The target is an ATP-grasp domain-containing protein from Sphingobacteriaceae, possibly a single domain of it: MKILITGGKTATALKLIKAFDQASIILGDYGDAPSIKVNTYEFASLGPWNAEVLAHNLLTKCLDYGVEVLLPLYEAEIKAVSKSLLLFEEFGLKVLVPENPLLSSTKFTNWCVFDLGEMIYTSAAIPVENSSDLNGVYSFDVETGSFALISIADPK

The starting design is a 69-residue minibinder: SRRRRRRLMKMFEELAKYYLKSEEDLQEFLEAFESGNIENIKSETVKDVKDDLIDMYDKMEKQMEEEEQ

Folding the sequences together gives this model.
Amino acid sequence: MKILITGGKTATALKLIKAFDQASIILGDYGDAPSIKVNTYEFASLGPWNAEVLAHNLLTKCLDYGVEVLLPLYEAEIKAVSKSLLLFEEFGLKVLVPENPLLSSTKFTNWCVFDLGEMIYTSAAIPVENSSDLNGVYSFDVETGSFALISIADPK
Amino acid sequence: SRRRRRRLMKMFEELAKYYLKSEEDLQEFLEAFESGNIENIKSETVKDVKDDLIDMYDKMEKQMEEEEQ
């Protein structure tokens, strides 16, 4: 399985590698990328940032790299991809983005990954087994018992 | 083997620069990493990523050693 994680030059993307240790990982980001490959992951350029074509650009990069799973981290990417879920599905691509993303400022702690309601990774023990509306990376707030979608601020 | 270690460190410095944009942050991390004094890091930006960068270095080192066997 090959996954593209965006925001590849950020600490957030580095921490997510643990959730996909059985996968081939591409850490993608906009602009230049180092020409280095580590056993389990590599770096790739997503080209220039262009907010008007984010979903199309990501789709093209997934196809070019033979990616099967897309995990976008930038707020604008998440919004654009969430509005184009059918397009990605038509090309057989799994997208770790919920249908109606709620974007907020949140800390990257006690985090987990959901695949269409199924928890496939957790950084800590969390008392929730399934949640059908979760798809993507979430932080869990132990005080409120709620999940918040993880995202990073757009480049610029 | 000493030449291999120097090449590994040069590659790692390029990766650290990719994550630590500020020259001050980069130098703080590299000095602490090379001296083994990671606990003396004061920058919050460096603290946020230091453990992840160290994990990356360890994987690069192991991979390079396996490729030469």
């Amino acid at each position: 399985m090959k996954i593209l994680i965006t925001g590849g030059k950020t600490a957030t993307a580095l921490k997510l590698i643990k959730a996909f240790d059985q996968a081939s990982i591409i850490l993608g980001d906009y602009g230049d990328a180092p020409s280095i490959k580590v056993n389990t992951y590599e770096f790739a350029s997503l080209g220039p940032w262009n907010a008007e074509v984010l979903a199309h650009n990501l789709l093209t990069k997934c196809l070019d790299y033979g990616v099967e799973v897309l995990l976008p981290l930038y707020e604008a990417e998440i919004k654009a991809v969430s509005k184009s879920l059918l397009l990605f599905e038509e090309f057989g691509l799994k997208v770790l983005v919920p249908e109606n993303p709620l974007l907020s400022s949140t800390k990257f702690t006690n985090w987990c990954v959901f695949d269409l309601g199924e928890m496939i990774y957790t950084s800590a023990a969390i008392p929730v087994e399934n949640s059908s509306d979760l798809n993507g990376v979430y932080s869990f707030d132990v005080e409120t018992g709620s999940f918040a979608l993880i995202s990073i601020a757009d480049p610029k | 083997s000493r030449r291999r270690r120097r090449r590994l460190m040069k590659m790692f410095e390029e990766l650290a620069k990719y994550y630590l944009k500020s020259e001050e942050d980069l130098q703080e991390f590299l000095e602490a990493f090379e001296s083994g004094n990671i606990e003396n890091i004061k920058s919050e930006t460096v603290k946020d990523v230091k453990d992840d960068l160290i994990d990356m270095y360890d994987k690069m080192e192991k991979q390079m050693e396996e490729e030469e066997q």

The site on the target combines a helix (Ala11, Leu14, Lys15, Ile17, Lys18), strand residues including Tyr41 and Phe43, and loops spanning Gly8 to Thr10 and Asp32 to Thr40. The binder approaches it with its first and third helices. All structures and binding effects described here are computed, not measured. Each trial modifies the template, meaning the best design up to that point.

Trial 1 combines Tyr18Gln + Gln63Pro. In the first helix, Tyr18 rests against target Lys9, Ala33, Pro34 and Phe43; in the third, Gln63 hydrogen-bonds to the target backbone at Lys37 and Asn39. Computed binding goes down. Gln18 reaches only Pro34 and Phe43, and Pro63 makes no lasting contact. The lost ring, the lost hydrogen bonds or proline's poor fit in a helix could each be responsible.

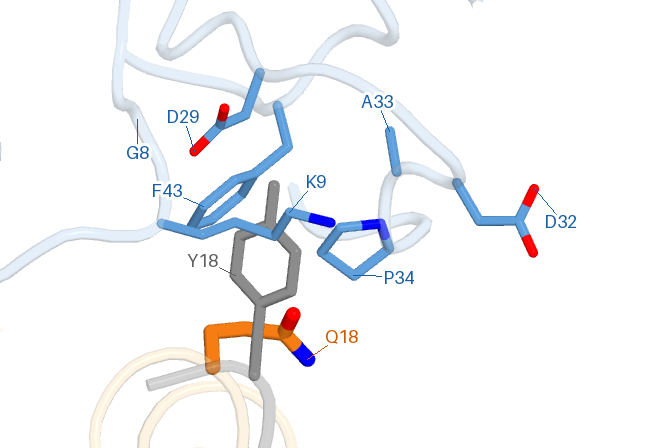
Tyr18Gln near target Lys9, Ala33, Pro34 and Phe43, with the old side chain gray, the new one orange and target residues blue. Each close-up shows one of several predicted models, with close polar atoms joined by dashes; the description keeps to bonds found in a majority of the models.

Trial 2 introduces Leu15Val + Lys21Trp. Leu15, in the first helix, lies against target Pro34, Ile36 and Phe43, while the loop residue Lys21 grazes target Lys9. The pair is predicted to be deleterious. Val15 retains only Ile36, and Trp21 finds no stable partner. Valine may be too short to span this nonpolar patch, although its effect is not isolated.

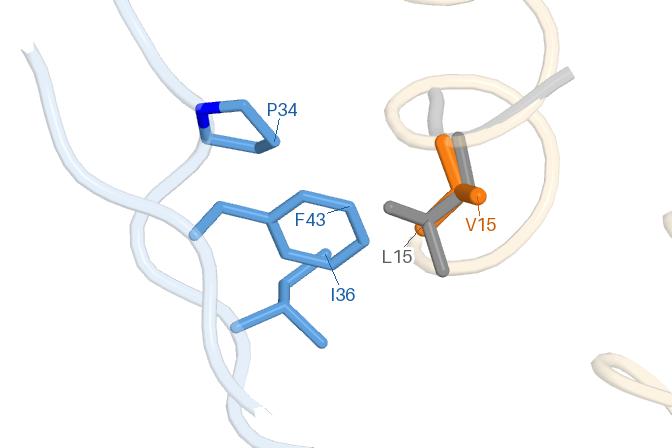
Leu15Val with target Pro34, Ile36 and Phe43.

Trial 3 tests Tyr19Phe + Lys59Ala. Tyr19, in the first helix, hydrogen-bonds to the backbone of target Gly8 and contacts Gly8, Lys9, Thr10, Leu14 and Phe43. Lys59, in the third, brushes target Ile17, Val38 and Tyr41. The variant is superior by the score and becomes the template. Phe19 keeps all but the Gly8 contacts, and Ala59 only skims Val38 and Asn39. New salt bridges join binder Asp48 to target Lys15 and binder Asp52 to target Lys18. Removing a positive charge near a lysine-rich surface may help, but neither substitution can be credited alone.

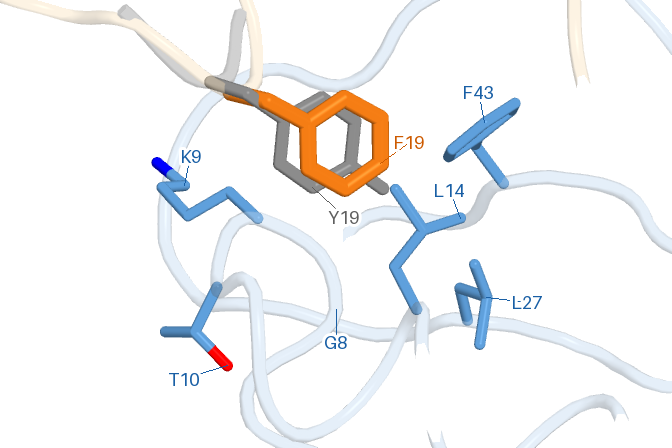
Tyr19Phe among target Gly8, Lys9, Thr10, Leu14 and Phe43.

In trial 4, the substitutions are Phe19Met + Leu53Met. Phe19 sits against target Lys9, Thr10, Leu14 and Phe43, and Leu53, in the third helix, has marginal contact with Leu14. The result is computed to be strongly unfavorable. No reliable bound arrangement emerges, so new contacts cannot be assigned. Flexible methionine may be a poor stand-in for a flat ring, though position 53 could also contribute.

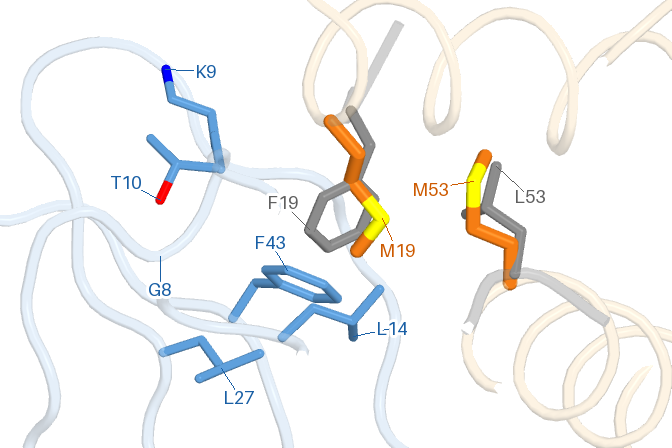
Phe19Met + Leu53Met, with target Lys9, Thr10, Leu14 and Phe43.

Trial 5 makes the single substitution Glu14Ile, at a first-helix position that scarcely reaches target Ile36. It is predicted to boost binding and is carried forward. Ile14 now packs against Ile36, and a branched hydrocarbon probably suits this nonpolar loop residue better than a carboxylate, which prefers water.

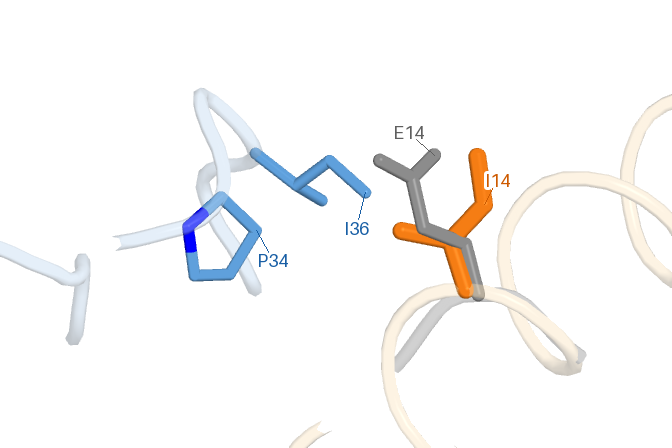
Glu14Ile beside target Pro34 and Ile36.

Trial 6 applies Asp48Glu + Met60Arg, both in the third helix. The backbone of Asp48 hydrogen-bonds to target Lys15, and Met60 leans on target Val38. Computed binding goes down sharply. Glu48 preserves the hydrogen bond and adds contact with target Ala11, whereas Arg60 only grazes Lys37 and Val38. Binder Met56 also loses Val38. Placing a positive charge beside a valine and a lysine is a plausible cost, but Glu48 may share the blame.

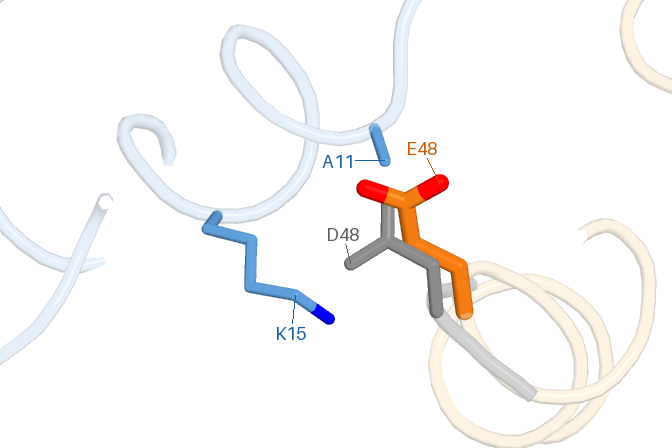
Asp48Glu with target Ala11 and Lys15.

Trial 7 examines Asp52Gly. This third-helix aspartate contacts target Leu14 and Lys15 and forms a salt bridge with the latter. The variant is far inferior by the score. Gly52 makes only faint contact with target Leu14 and Ile17, and binder Asp48 loses its backbone hydrogen bond to Lys15. The likely causes are the missing charge pair and glycine's tendency to loosen helices.

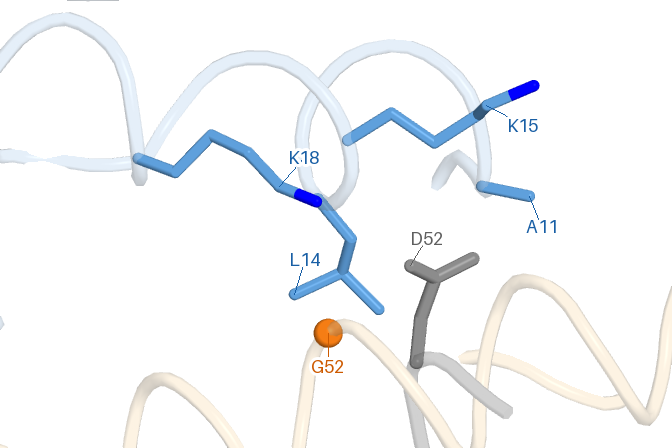
Asp52Gly facing target Ala11, Leu14, Lys15 and Lys18.

Trial 8 pairs Phe19Gln + Asp55Tyr. Phe19 occupies its place among target Lys9, Thr10, Leu14 and Phe43, while Asp55, in the third helix, has no persistent target contact. The combination is predicted to diminish binding greatly. The binder cannot be placed with confidence, leaving both its contacts and the share of each substitution uncertain.

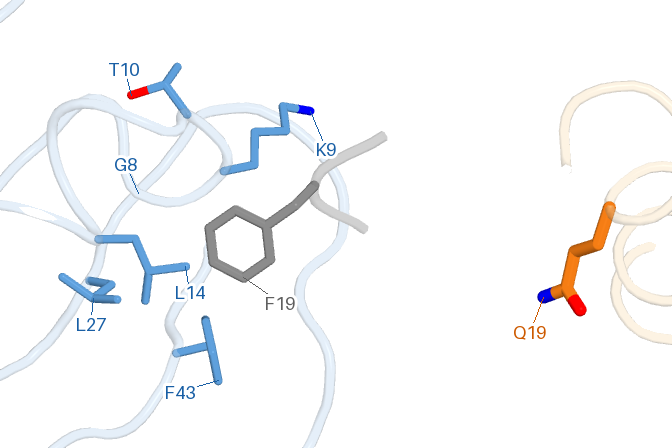
Phe19Gln, overlaid on the earlier design's pose, with target Lys9, Thr10, Leu14 and Phe43.

Trial 9 takes Phe19Gln alone, replacing the same ring beside target Leu14 and Phe43. It is predicted to be highly deleterious, again without a dependable model of the complex. This substitution therefore suffices for a large loss. Together with the methionine variant, it suggests that position 19 needs an aromatic ring to seat the binder.

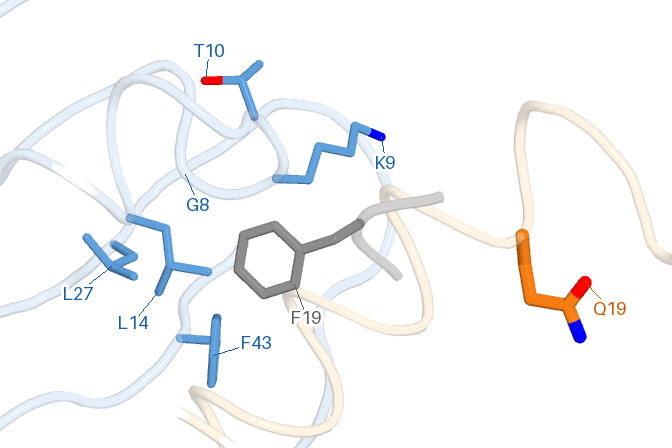
Phe19Gln on the pose of the earlier design, near target Gly8, Lys9, Thr10, Leu14 and Phe43.

Trial 10 introduces Phe19Tyr + Ala59Glu. Phe19 contacts target Lys9, Thr10, Leu14 and Phe43, and Ala59 lightly touches target Val38 and Asn39. Computed binding goes up, and this design becomes the template. Tyr19 restores the hydrogen bond to the target Gly8 backbone. Glu59 hydrogen-bonds to target Thr40 and lies against Tyr41, to which the backbone of binder Met56 now also bonds. Polar anchors on both helices may account for the gain, though this trial cannot apportion it.

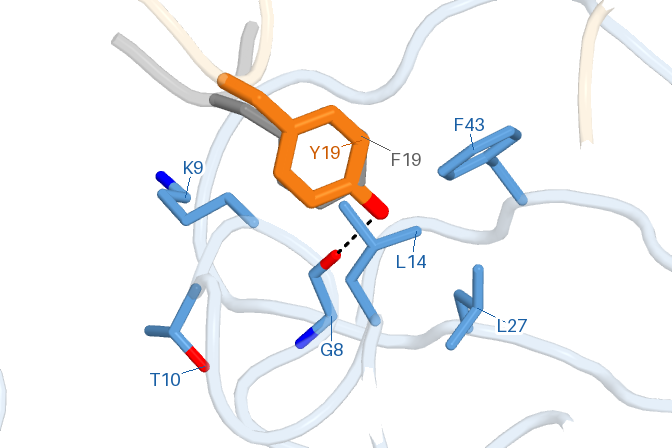
Phe19Tyr with target Gly8, Lys9, Thr10, Leu14 and Phe43.

Trial 11 tests Glu59Ala, at the residue that engages target Thr40 and Tyr41. The change is computed to be very unfavorable. Ala59 merely brushes target Val38 and Asn39, and binder Tyr18 and Tyr19 both lose contact with target Phe43. Glutamate's reach and hydrogen bond thus appear to steady the wider interface. Neither alanine nor the original lysine makes that bond.

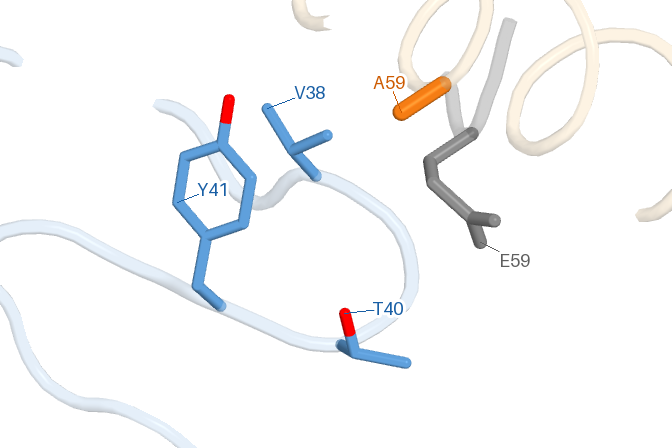
Glu59Ala near target Val38, Thr40 and Tyr41.

Trial 12 combines Asp48Glu + Ile54Val. In this template, Asp48 holds target Lys15 through both a backbone hydrogen bond and a salt bridge; Ile54, also in the third helix, has no regular target contact. Computed binding goes down steeply. Glu48 keeps only the hydrogen bond, Val54 stays off the target, and binder Tyr18 and Tyr19 lose target Phe43. The longer acid may misplace its charge, but it is never tested alone, and valine could disturb the binder's own fold.

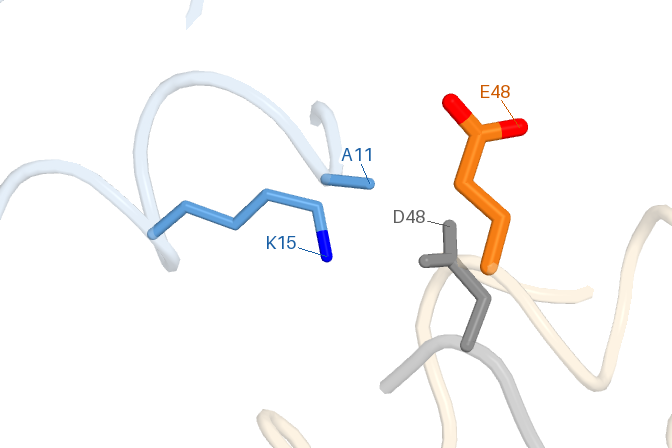
Asp48Glu next to target Ala11 and Lys15.

Trial 13 makes Met11His in the first helix, where the template's methionine has only slight contact with target Ile36. The variant is inferior by the score. His11 does pack against Ile36, but the salt bridge from binder Asp48 to target Lys15 and the hydrogen bond from binder Met56 to target Tyr41 disappear. The local contacts do not explain the decline; a polar ring may be a poor partner for isoleucine.

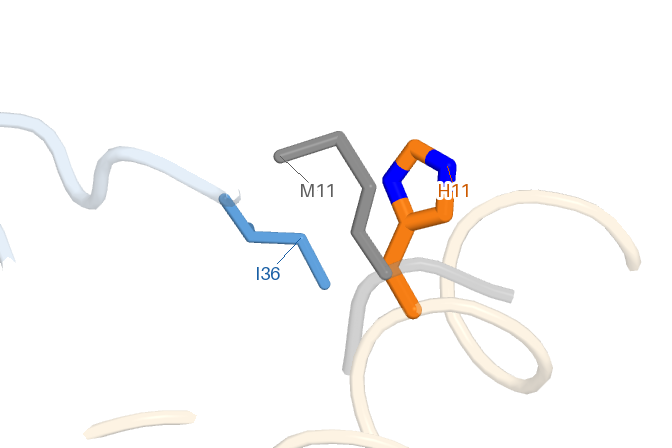
Met11His beside target Ile36.

Trial 14 applies Tyr19Phe + Asp52Gly. Tyr19 hydrogen-bonds to target Gly8 and contacts the surrounding residues, while Asp52 rests on target Leu14 and now bridges to both Lys15 and Lys18. The pair is predicted to diminish binding. Phe19 retains target Lys9, Leu14 and Phe43, Gly52 makes no stable contact, and binder Glu59 loses its bond to target Thr40. Polar links are lost on both helices, so either substitution could matter.

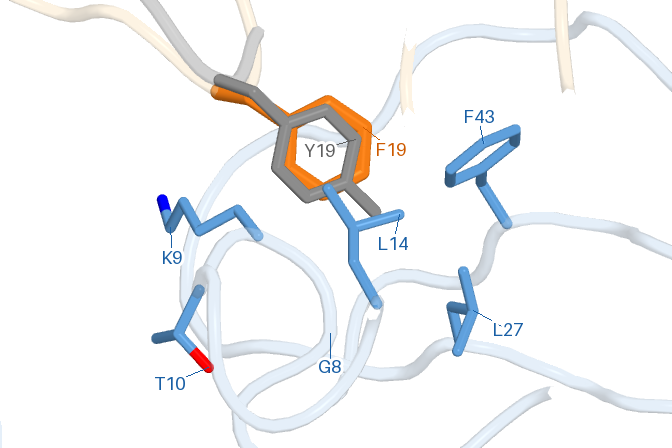
Tyr19Phe near target Gly8, Lys9, Thr10, Leu14 and Phe43.

Trial 15 isolates Tyr19Phe, removing the hydroxyl that bonds to the target Gly8 backbone. This is computed to be unfavorable. Phe19 still contacts target Lys9, Thr10, Leu14 and Phe43, but no longer Gly8. The hydroxyl therefore appears useful in this template, which hints that the gain in trial 3 came from replacing Lys59.

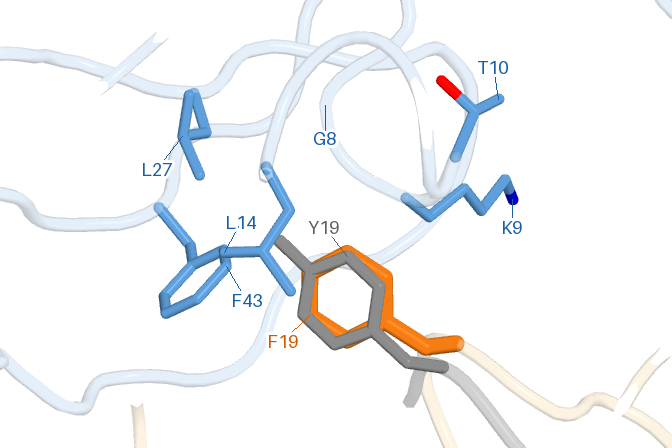
Tyr19Phe and the surrounding target Gly8, Lys9, Thr10, Leu14 and Phe43.

Trial 16 isolates Asp52Gly, at the aspartate that contacts target Leu14 and pairs with Lys15 and Lys18. Computed binding goes down, though less steeply than in trial 7. Gly52 just grazes Leu14, both salt bridges vanish, and binder Asp48, Met56 and Glu59 lose their hydrogen bonds to the target. Asp52 probably helps hold the whole third helix in position.

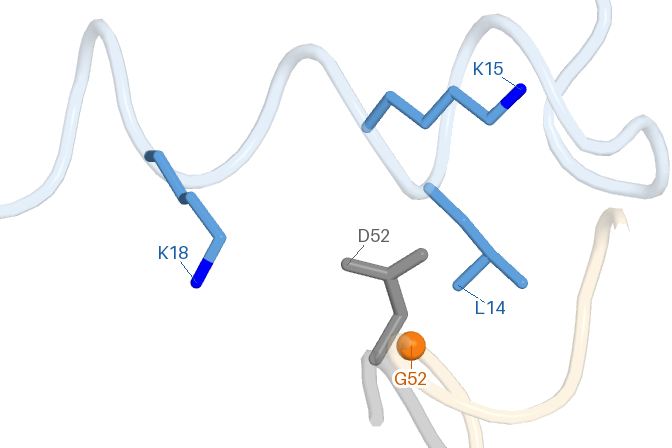
Asp52Gly opposite target Leu14, Lys15 and Lys18.

The best design overall comes from trial 10 and differs from the start by Glu14Ile + Lys59Glu. It is far superior to the start by the score, and its interface is modelled with confidence: SRRRRRRLMKMFEILAKYYLKSEEDLQEFLEAFESGNIENIKSETVKDVKDDLIDMYDEMEKQMEEEEQ

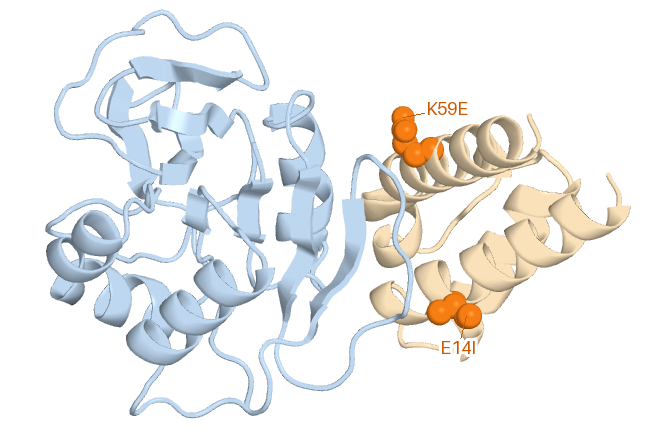
The final complex, with the target pale blue, the binder pale orange and side chains that differ from the start as orange spheres.

For this target, the predictions favor a nonpolar center bordered by hydrogen bonds and acidic side chains. Binder position 19 calls for an aromatic ring against target Leu14 and Phe43, preferably tyrosine, which also bonds to the Gly8 backbone. Binder Ile14, Leu15 and Tyr18 together cover target Pro34, Ile36 and Phe43, while binder Met56 spans target Leu14, Ile17, Tyr41 and Phe43. At the border, the predictions favor binder Asp52 facing target Lys15 and Lys18, and binder Glu59 reaching target Thr40 and Tyr41. Binder Asp48, Met60 and Gln63 add support at target Lys15, Ile36 and the Asn39 backbone, respectively.

The clearest things to avoid in the binder are glutamine at position 19, glycine at 52, alanine in place of Glu59 and histidine at 11. Valine at 15, glutamine at 18, methionine at 19, glutamate at 48, arginine at 60 and proline at 63 are also disfavored in the predictions, with less certainty because each is tested only alongside another substitution.